# Fitting an antibody to an arginine-rich site on a phage adaptor

An arginine projects from a loop of the target, offering both a positive charge and a long hydrocarbon stem. Nearby lie more arginines, several serines and a small hydrophobic patch. The target is a putative SPP1-family phage head-tail adaptor from Aurantimonadaceae, possibly one domain of it, and the binder is an antibody Fv. All structures and binding outcomes here are computed rather than measured.

Target sequence: MPNAGSLKERIAFDAPVMSRDEYGGTVIGWEERTSCRAGLQYRNGGEQVMADRLSGTQTAVITVRRSSATAIITPQWRARDVRSGTIYNIREVRLPPDDPSVVEIMAQSGVAV

Starting antibody: VH: EVQLVESGGGLVQPGKSLKLSCEASGFDFDDYDMHWVRQAPGRGLESVAYINDDGSTIKYADAVKGRFTVSRDNAKNLLFLQMNILKSEDTAMYYCARDQNGLDYWGQGTMVTVSS VL: DIQMTQSPSSLPASLGDRVTINCQASQDIGKYLNWYQQKPGKAPKLLIYYADKLADGVPSRFSGSGSGRDSSFTISSLESEDIGSYYCQQVLNLPFTFGPGTKLEIK

Here is the predicted structure of the unmutated complex.
Amino acid sequence: MPNAGSLKERIAFDAPVMSRDEYGGTVIGWEERTSCRAGLQYRNGGEQVMADRLSGTQTAVITVRRSSATAIITPQWRARDVRSGTIYNIREVRLPPDDPSVVEIMAQSGVAV
Amino acid sequence: EVQLVESGGGLVQPGKSLKLSCEASGFDFDDYDMHWVRQAPGRGLESVAYINDDGSTIKYADAVKGRFTVSRDNAKNLLFLQMNILKSEDTAMYYCARDQNGLDYWGQGTMVTVSS
Amino acid sequence: DIQMTQSPSSLPASLGDRVTINCQASQDIGKYLNWYQQKPGKAPKLLIYYADKLADGVPSRFSGSGSGRDSSFTISSLESEDIGSYYCQQVLNLPFTFGPGTKLEIK
Repeated sequence: MPNAGSLKERIAFDAPVMSRDEYGGTVIGWEERTSCRAGLQYRNGGEQVMADRLSGTQTAVITVRRSSATAIITPQWRARDVRSGTIYNIREVRLPPDDPSVVEIMAQSGVAV
Repeated sequence: EVQLVESGGGLVQPGKSLKLSCEASGFDFDDYDMHWVRQAPGRGLESVAYINDDGSTIKYADAVKGRFTVSRDNAKNLLFLQMNILKSEDTAMYYCARDQNGLDYWGQGTMVTVSS
Repeated sequence: DIQMTQSPSSLPASLGDRVTINCQASQDIGKYLNWYQQKPGKAPKLLIYYADKLADGVPSRFSGSGSGRDSSFTISSLESEDIGSYYCQQVLNLPFTFGPGTKLEIK
């Protein structure tokens, strides 16, 4: 059984790509750069849940292993839950000071409540 | 201790096939992205293939696209490189490497020689 | 593919010297660059990731710097065990291309 306890979700990370439609207009598309196991959790306490309810968004901290593929994630990318299809806008990418083996991604969905 | 052991190299004729294996131990193999990197004799390092933790994302160097296939068996802790339509320029030492903040662990390599 | 170059290609140096190896990319790669050491007859070893961060167990005499297209790698005081080849690698876009290497020798 290869299942990891704390990294139970699968998240894809898409980078933006620019293209042109038949009228010359700019279209922003998405290219999946990688996917990996991820921990998906809300911020500690009920504080973030209340802010999400007031704003109509869902905020999560996505934790992934730091690899060459995940080290290049930026706030211009998006995260996508592979199972549910939920799209998260990446707000911040940080390295926890006490664990350089992971990347923490502060992400917010545009899903209306 | 992390260990990576490549096998399956050898002497083959151009146009033939060879399958390399890499056996991983000492870490949770299914949690890590893996790479194949090669080094022609007397030459520098060249990336060959990338595969993410569950094999859903795969990338190849242009020189091997359409000829090589990387795969993994996470239940057996094995990484594979199927090399088809081998050419003399594929002659190299082939390494498997684990990706954690860069390629932090490498195997000893297995030698592939392609000559007529 | 992002092209990588290194200078010098060969570097004779004396024990105790400060040694610098340069790496150039064909496009801006930010700090997405790693450095590897390969001793004769051995597999490569990761020394530096993200341009300037030391890998676990790597002596502090090794350092990296740079961003964009130009990066450098420095050994502050050369020791005899530092003989070998040194490679930079861009880690912005797959395939993660390596520089051609710098061979470091004690003169």

Antibody residues are marked VH or VL and numbered sequentially along each chain. Each design mutates the parent sequence, meaning the best one so far.

## 1. VH Asn101 to Leu

VH Asn101, in CDR-H3, packs against target Arg66 and hydrogen-bonds to it and to the backbone of target Pro100. In the predictions, leucine appears to boost binding. It keeps the packing, although those hydrogen bonds disappear, as does one from VH Gln100 to the target Arg66 backbone. A nonpolar side chain may suit the arginine's stem and cost less to remove from water. This design becomes the parent sequence.

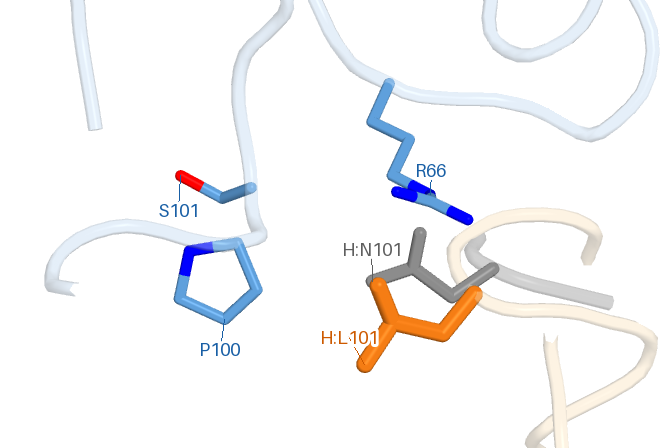
VH Asn101 (gray) to Leu (orange), with target Arg66, Pro100 and Ser101 in blue. Throughout, dashed lines are the polar contacts of just the one model drawn; the discussion ignores those that don't recur across predictions.

## 2. VH Asp53 to Asn and VL Tyr50 to Asp

VH Asp53, in CDR-H2, forms a salt bridge with target Arg10 and rests against target Cys36. VL Tyr50, in CDR-L2, grazes target Arg66. The computed call for this pair is that binding is down. VH Asn53 keeps the packing but loses the bridge, while VL Asp50 gains one to target Arg66. The new charge pair may not repay the old, though the two effects cannot be separated.

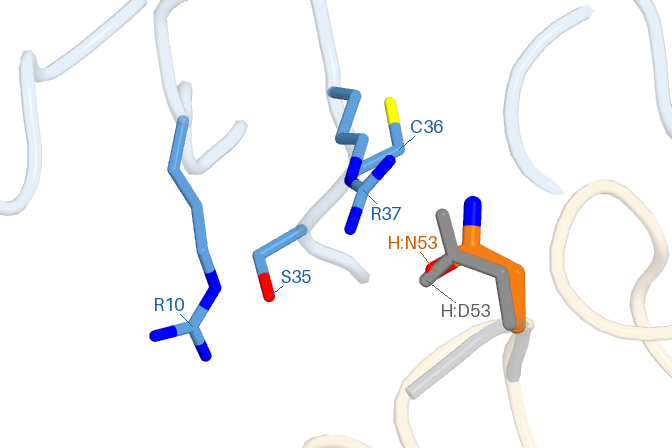
VH Asp53 to Asn, with target Arg10, Ser35, Cys36 and Arg37.

## 3. VH Tyr50 to Trp

VH Tyr50, in CDR-H2, hydrogen-bonds to target Thr34. With tryptophan, predicted affinity shows no real departure from the parent sequence. The larger ring lies against target Thr34 and Ala69, and VH Lys59 gains a salt bridge to target Glu31, but hydrogen bonds to target Thr34 and Arg33 are lost. Gains and losses plausibly cancel, and tyrosine stays.

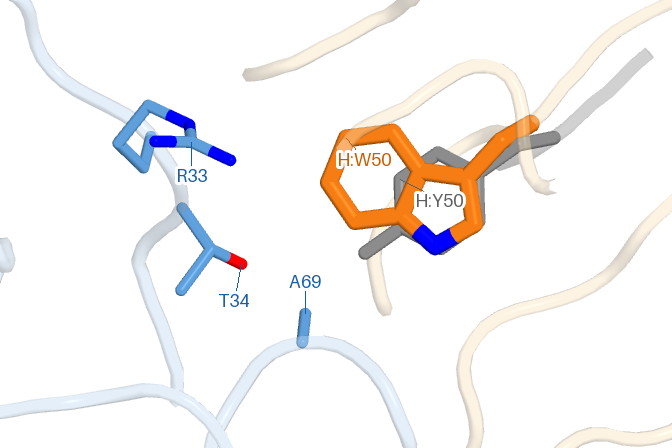
VH Tyr50 to Trp, with target Arg33, Thr34 and Ala69.

## 4. VH Tyr32 to Val

VH Tyr32, in CDR-H1, only brushes target Met1 and Arg65. Next to the parent sequence, the valine variant is predicted to bind far worse. Valine makes no lasting contact. Such a small loss hardly explains the result, although in the starting model the tyrosine packs against and hydrogen-bonds to target Arg65, a role valine probably cannot fill.

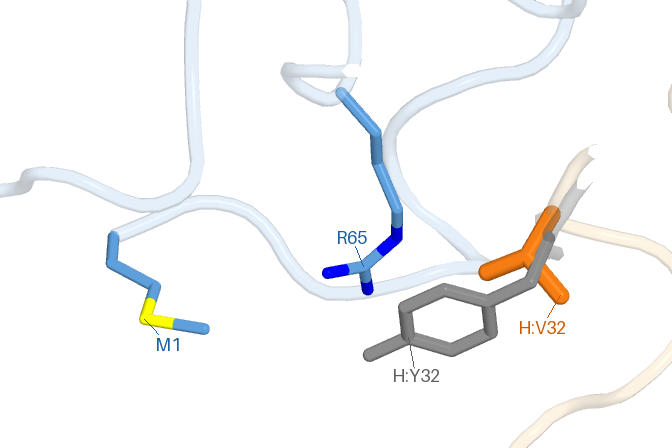
VH Tyr32 to Val, with target Met1 and Arg65.

## 5. VH Asp30 to Phe

VH Asp30, in CDR-H1, forms a salt bridge with target Arg37. For the phenylalanine variant, modelled binding persists about unchanged. The ring settles against target Ala4 and Arg37, so packing may compensate for the lost charge pair. The mutation is not kept.

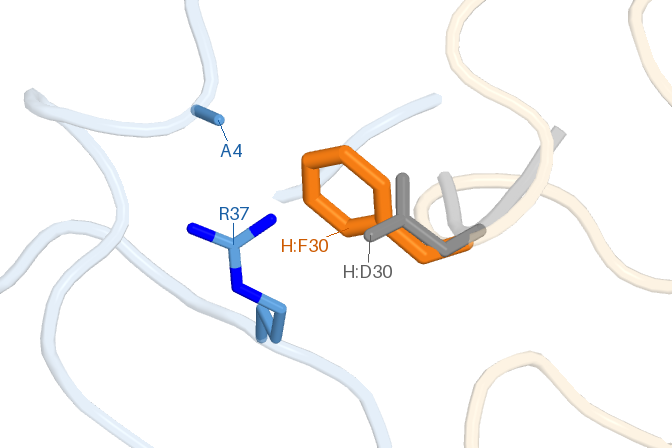
VH Asp30 to Phe, with target Ala4 and Arg37.

## 6. VH Asp53 to His

VH Asp53, the partner of target Arg10 and Cys36, now changes alone. Histidine is predicted to destabilize the complex greatly. No reliable binding arrangement emerges, so its contacts are unknown. A bulkier, mostly neutral ring is presumably a poor substitute for a carboxylate beside arginine.

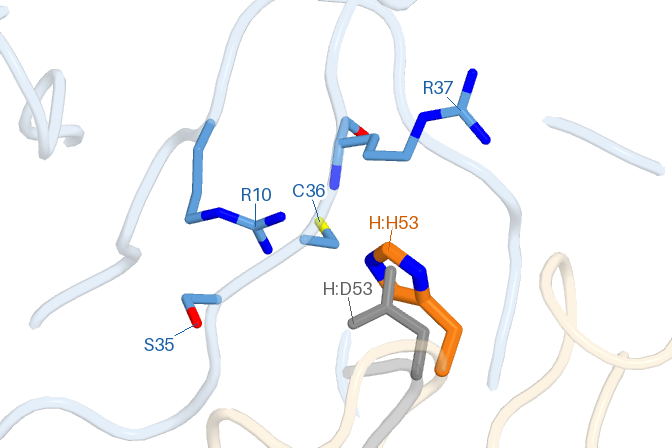
VH Asp53 to His, with target Arg10, Ser35, Cys36 and Arg37.

## 7. VH Asp99 to Glu

VH Asp99, in CDR-H3, sits against target Ser68 and hydrogen-bonds to its backbone and side chain. By the calculations, glutamate appears to compromise binding severely, and the antibody cannot be placed with confidence. Since the charge is preserved, the likely problem is reach: an extra methylene could push the carboxylate out of line with the serine.

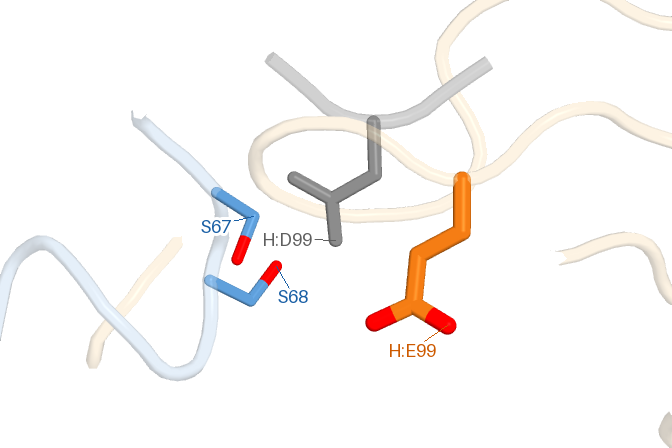
VH Asp99 to Glu, with target Ser67 and Ser68.

## 8. VL Leu92 to Gly

VL Leu92, in CDR-L3, hydrogen-bonds through its backbone to target Arg33. The call for glycine is that predicted binding is sharply down. That bond vanishes, leaving a faint touch on target Ile72, and contacts elsewhere with target Thr34, Cys36 and Arg66 are lost. Glycine has the same backbone groups, so its flexibility may be what unsettles the loop.

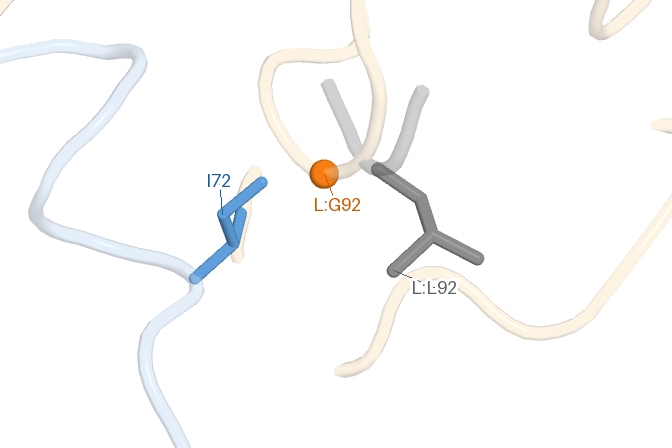
VL Leu92 to Gly, with target Ile72.

## 9. VH Asp99 to Ala

This mutation removes the carboxylate with which VH Asp99 holds target Ser68. Predicted affinity shows a steep decline from the parent sequence, and the modelled complex is too uncertain to interpret. Together with the glutamate result, this suggests that the position needs a hydrogen-bond acceptor at just the right distance.

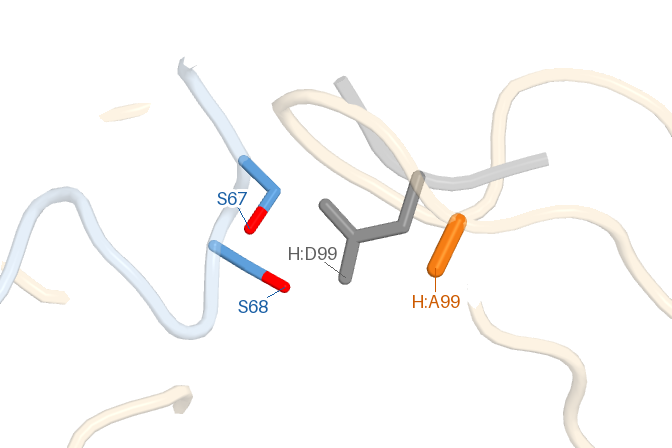
VH Asp99 to Ala, with target Ser67 and Ser68.

## 10. VH Ser56 to Ala and VL Asn93 to Glu

VH Ser56, in CDR-H2, hydrogen-bonds to target Ser35, as VL Asn93, in CDR-L3, does to target Arg33. Compared with the parent sequence, this variant is expected to bind worse. Alanine merely skims the serine, and glutamate finds no stable partner despite the nearby arginine. Either lost hydrogen bond could be responsible.

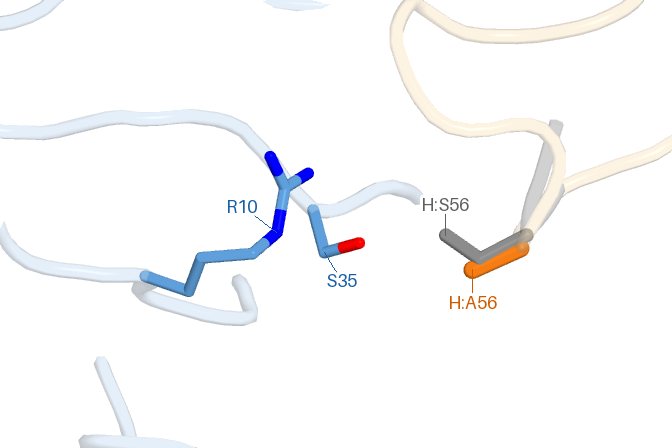
VH Ser56 to Ala, with target Arg10 and Ser35.

## 11. VH Asp53 to Ala and VL Tyr32 to Trp

VH Asp53 pairs with target Arg10, while VL Tyr32, in CDR-L1, leans on target Ile72. For this variant, computed binding deteriorates greatly, and no dependable structure results. Losing the salt bridge fits the other VH Asp53 results, but the larger VL ring may also contribute.

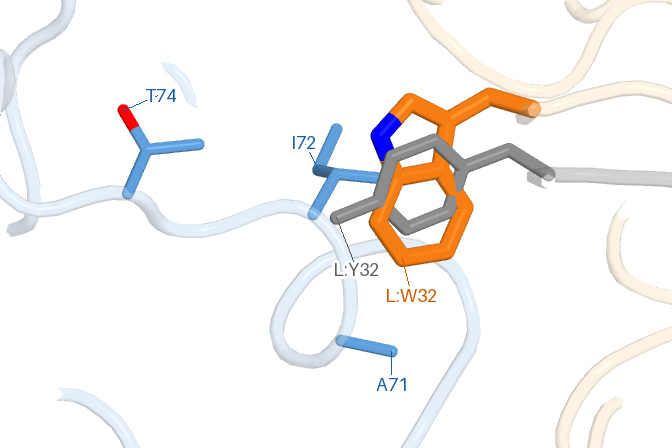
VL Tyr32 to Trp, with target Ala71, Ile72 and Thr74.

## 12. VH Asp31 to Pro and VH Asp54 to Gln

VH Asp31, in CDR-H1, forms salt bridges with target Arg37 and Arg65, and VH Asp54, in CDR-H2, pairs with target Arg10. The predicted outcome is a strongly destabilized complex, with no trustworthy placement of the antibody. Removing both charges from this basic surface is a likely cause, and proline may also distort its loop.

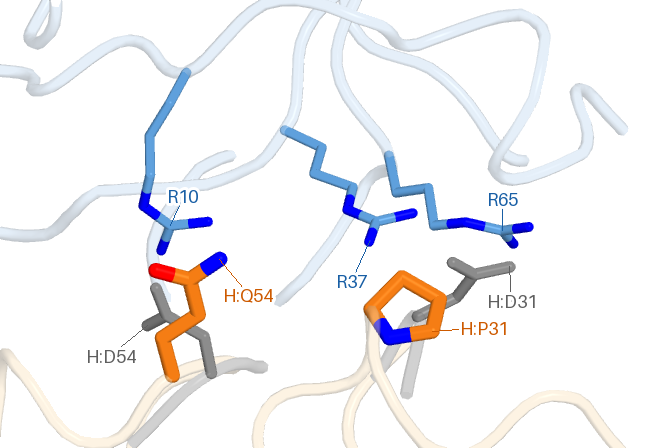
VH Asp31 to Pro and VH Asp54 to Gln, with target Arg10, Arg37 and Arg65.

## 13. VH Asn52 to Trp and VH Thr57 to Asn

In CDR-H2, VH Asn52 hydrogen-bonds to the backbone of target Ser35, and VH Thr57 lies loosely along the target strand from Glu32 to Ser35. In the modelling, the pair appears to weaken binding drastically. The new contacts cannot be read reliably. Tryptophan may be too bulky beside the strand, but neither mutation is tested alone.

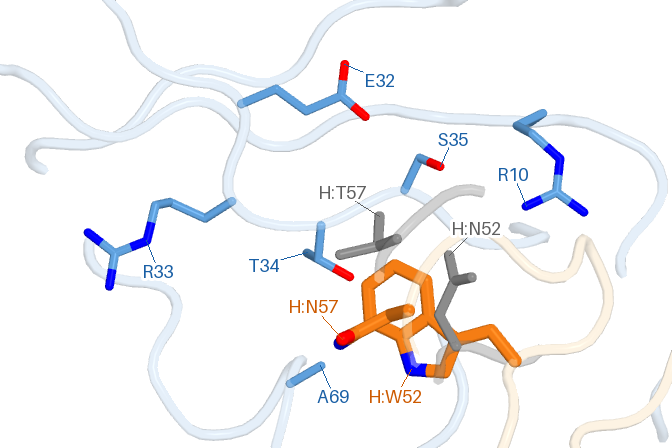
VH Asn52 to Trp and VH Thr57 to Asn, with target Arg10, Glu32 through Ser35, and Ala69.

## 14. VL Val91 to Phe

VL Val91, in CDR-L3, scarcely reaches target Ser68 and Ile72. The computed call for phenylalanine is that binding is up. The ring packs against both residues, VH Leu101 now meets target Ala71, and the VH Gly102 backbone hydrogen-bonds to target Ser68. Filling space at the hydrophobic patch seems to outweigh the contacts lost from VH Tyr50 to target Thr34 and from VL Tyr49 to target Arg66. The mutation joins VH Leu101 in the parent sequence.

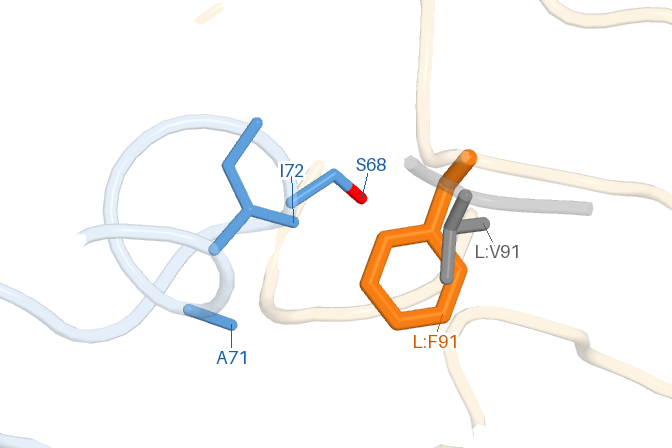
VL Val91 to Phe, with target Ser68, Ala71 and Ile72.

## 15. VH Gln100 to Asp and VL Phe96 to Leu

VH Gln100, in CDR-H3, lightly touches target Arg65, Arg66, Ser67 and Ser101. VL Phe96, in CDR-L3, rests on target Ser68. Predicted affinity for the pair shows an improvement over the parent sequence.

VH Asp100 engages target Arg66 through a salt bridge, packing and a hydrogen bond from its own backbone, while VL Leu96 hardly reaches target Ser68. VH Tyr50 regains its hydrogen bond, and VH Gly102 loses its own. The new charge pair is a plausible explanation, but neither mutation is isolated. Both are carried forward.

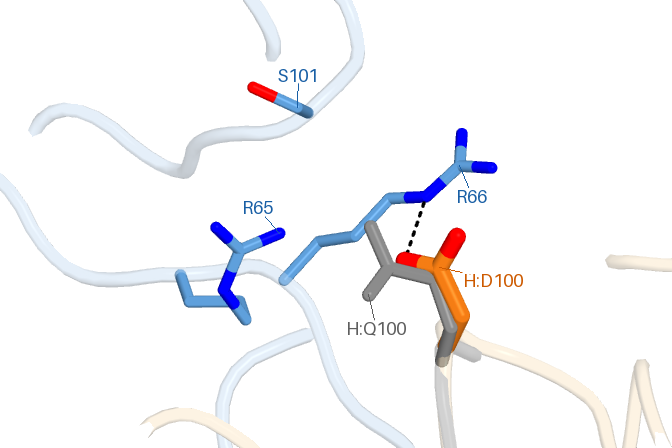
VH Gln100 to Asp, with target Arg65, Arg66 and Ser101.

## 16. VH Asp33 to Tyr and VL Tyr32 to Phe

VH Asp33, in CDR-H1, has marginal contact with target Ser67 and Ala69, and VL Tyr32 lies against target Ile72. Beside the parent sequence, this variant is predicted to bind much worse. Neither new ring holds a contact, and VH Thr57 comes away from target Thr34. Added bulk in VH or the missing hydroxyl in VL might shift the antibody, but the contacts do not say which.

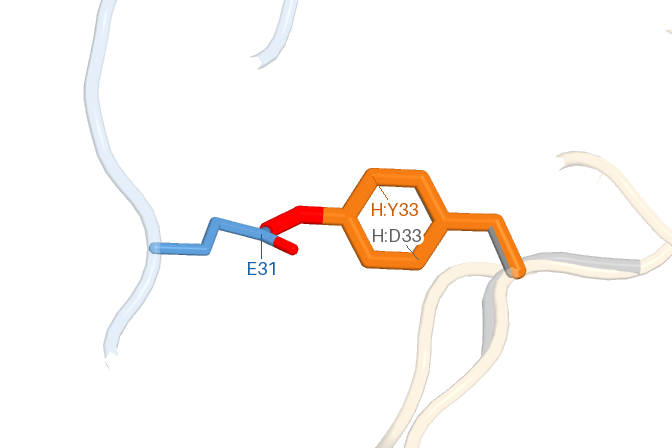
VH Asp33 to Tyr, with target Glu31 and the old binder laid onto the new pose.

## 17. VH Thr57 to Ser and VL Leu92 to Ser

VH Thr57 packs against target Thr34, and the VL Leu92 backbone hydrogen-bonds to target Arg33. For this variant, binding is expected to stay about the same. VH Ser57 retains only slight contact, but VL Ser92 keeps the bond that glycine loses, suggesting that backbone shape matters more there than leucine's bulk. Neither mutation is kept.

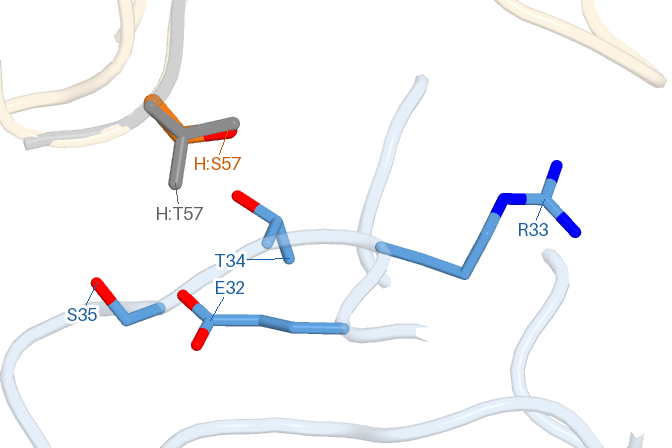
VH Thr57 to Ser, with target Glu32, Arg33, Thr34 and Ser35.

## What this target wants from a binder

Design 15 is the best overall, combining VH Gln100 to Asp, VH Asn101 to Leu, VL Val91 to Phe and VL Phe96 to Leu. It is predicted to bind far better than the starting antibody, with a confidently modelled interface.

Final antibody: VH: EVQLVESGGGLVQPGKSLKLSCEASGFDFDDYDMHWVRQAPGRGLESVAYINDDGSTIKYADAVKGRFTVSRDNAKNLLFLQMNILKSEDTAMYYCARDDLGLDYWGQGTMVTVSS VL: DIQMTQSPSSLPASLGDRVTINCQASQDIGKYLNWYQQKPGKAPKLLIYYADKLADGVPSRFSGSGSGRDSSFTISSLESEDIGSYYCQQFLNLPLTFGPGTKLEIK

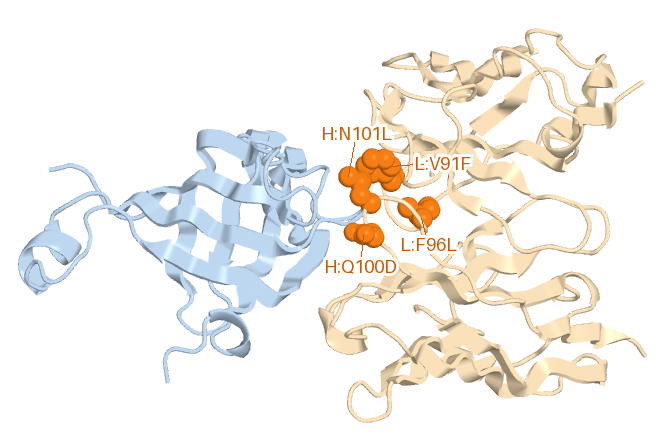
The final complex, with the target pale blue, the binder pale orange and the mutated side chains as orange spheres.

The predictions favor aspartates facing the target's arginines: VH Asp53 and Asp54 at target Arg10, VH Asp31 at target Arg37 and Arg65, and VH Asp100 at target Arg66. Of these, only VH Asp53 is tested alone. They also favor short polar side chains at the serines, most clearly VH Asp99 at target Ser68, and probably VH Asn52 and Ser56 at target Ser35.

Hydrophobic packing is favored along the target stretch from Arg65 to Ile72, supplied by VH Leu101, VL Phe91 and the Tyr32 of both VH and VL. VH positions 30, 50 and 57 tolerate some change.

The predictions argue against neutralizing VH Asp53, lengthening or trimming VH Asp99, shrinking VH Tyr32, and putting glycine at VL position 92. Adding an acid near an arginine does not by itself guarantee better predicted binding, especially when an established salt bridge or hydrogen bond is given up in the same design.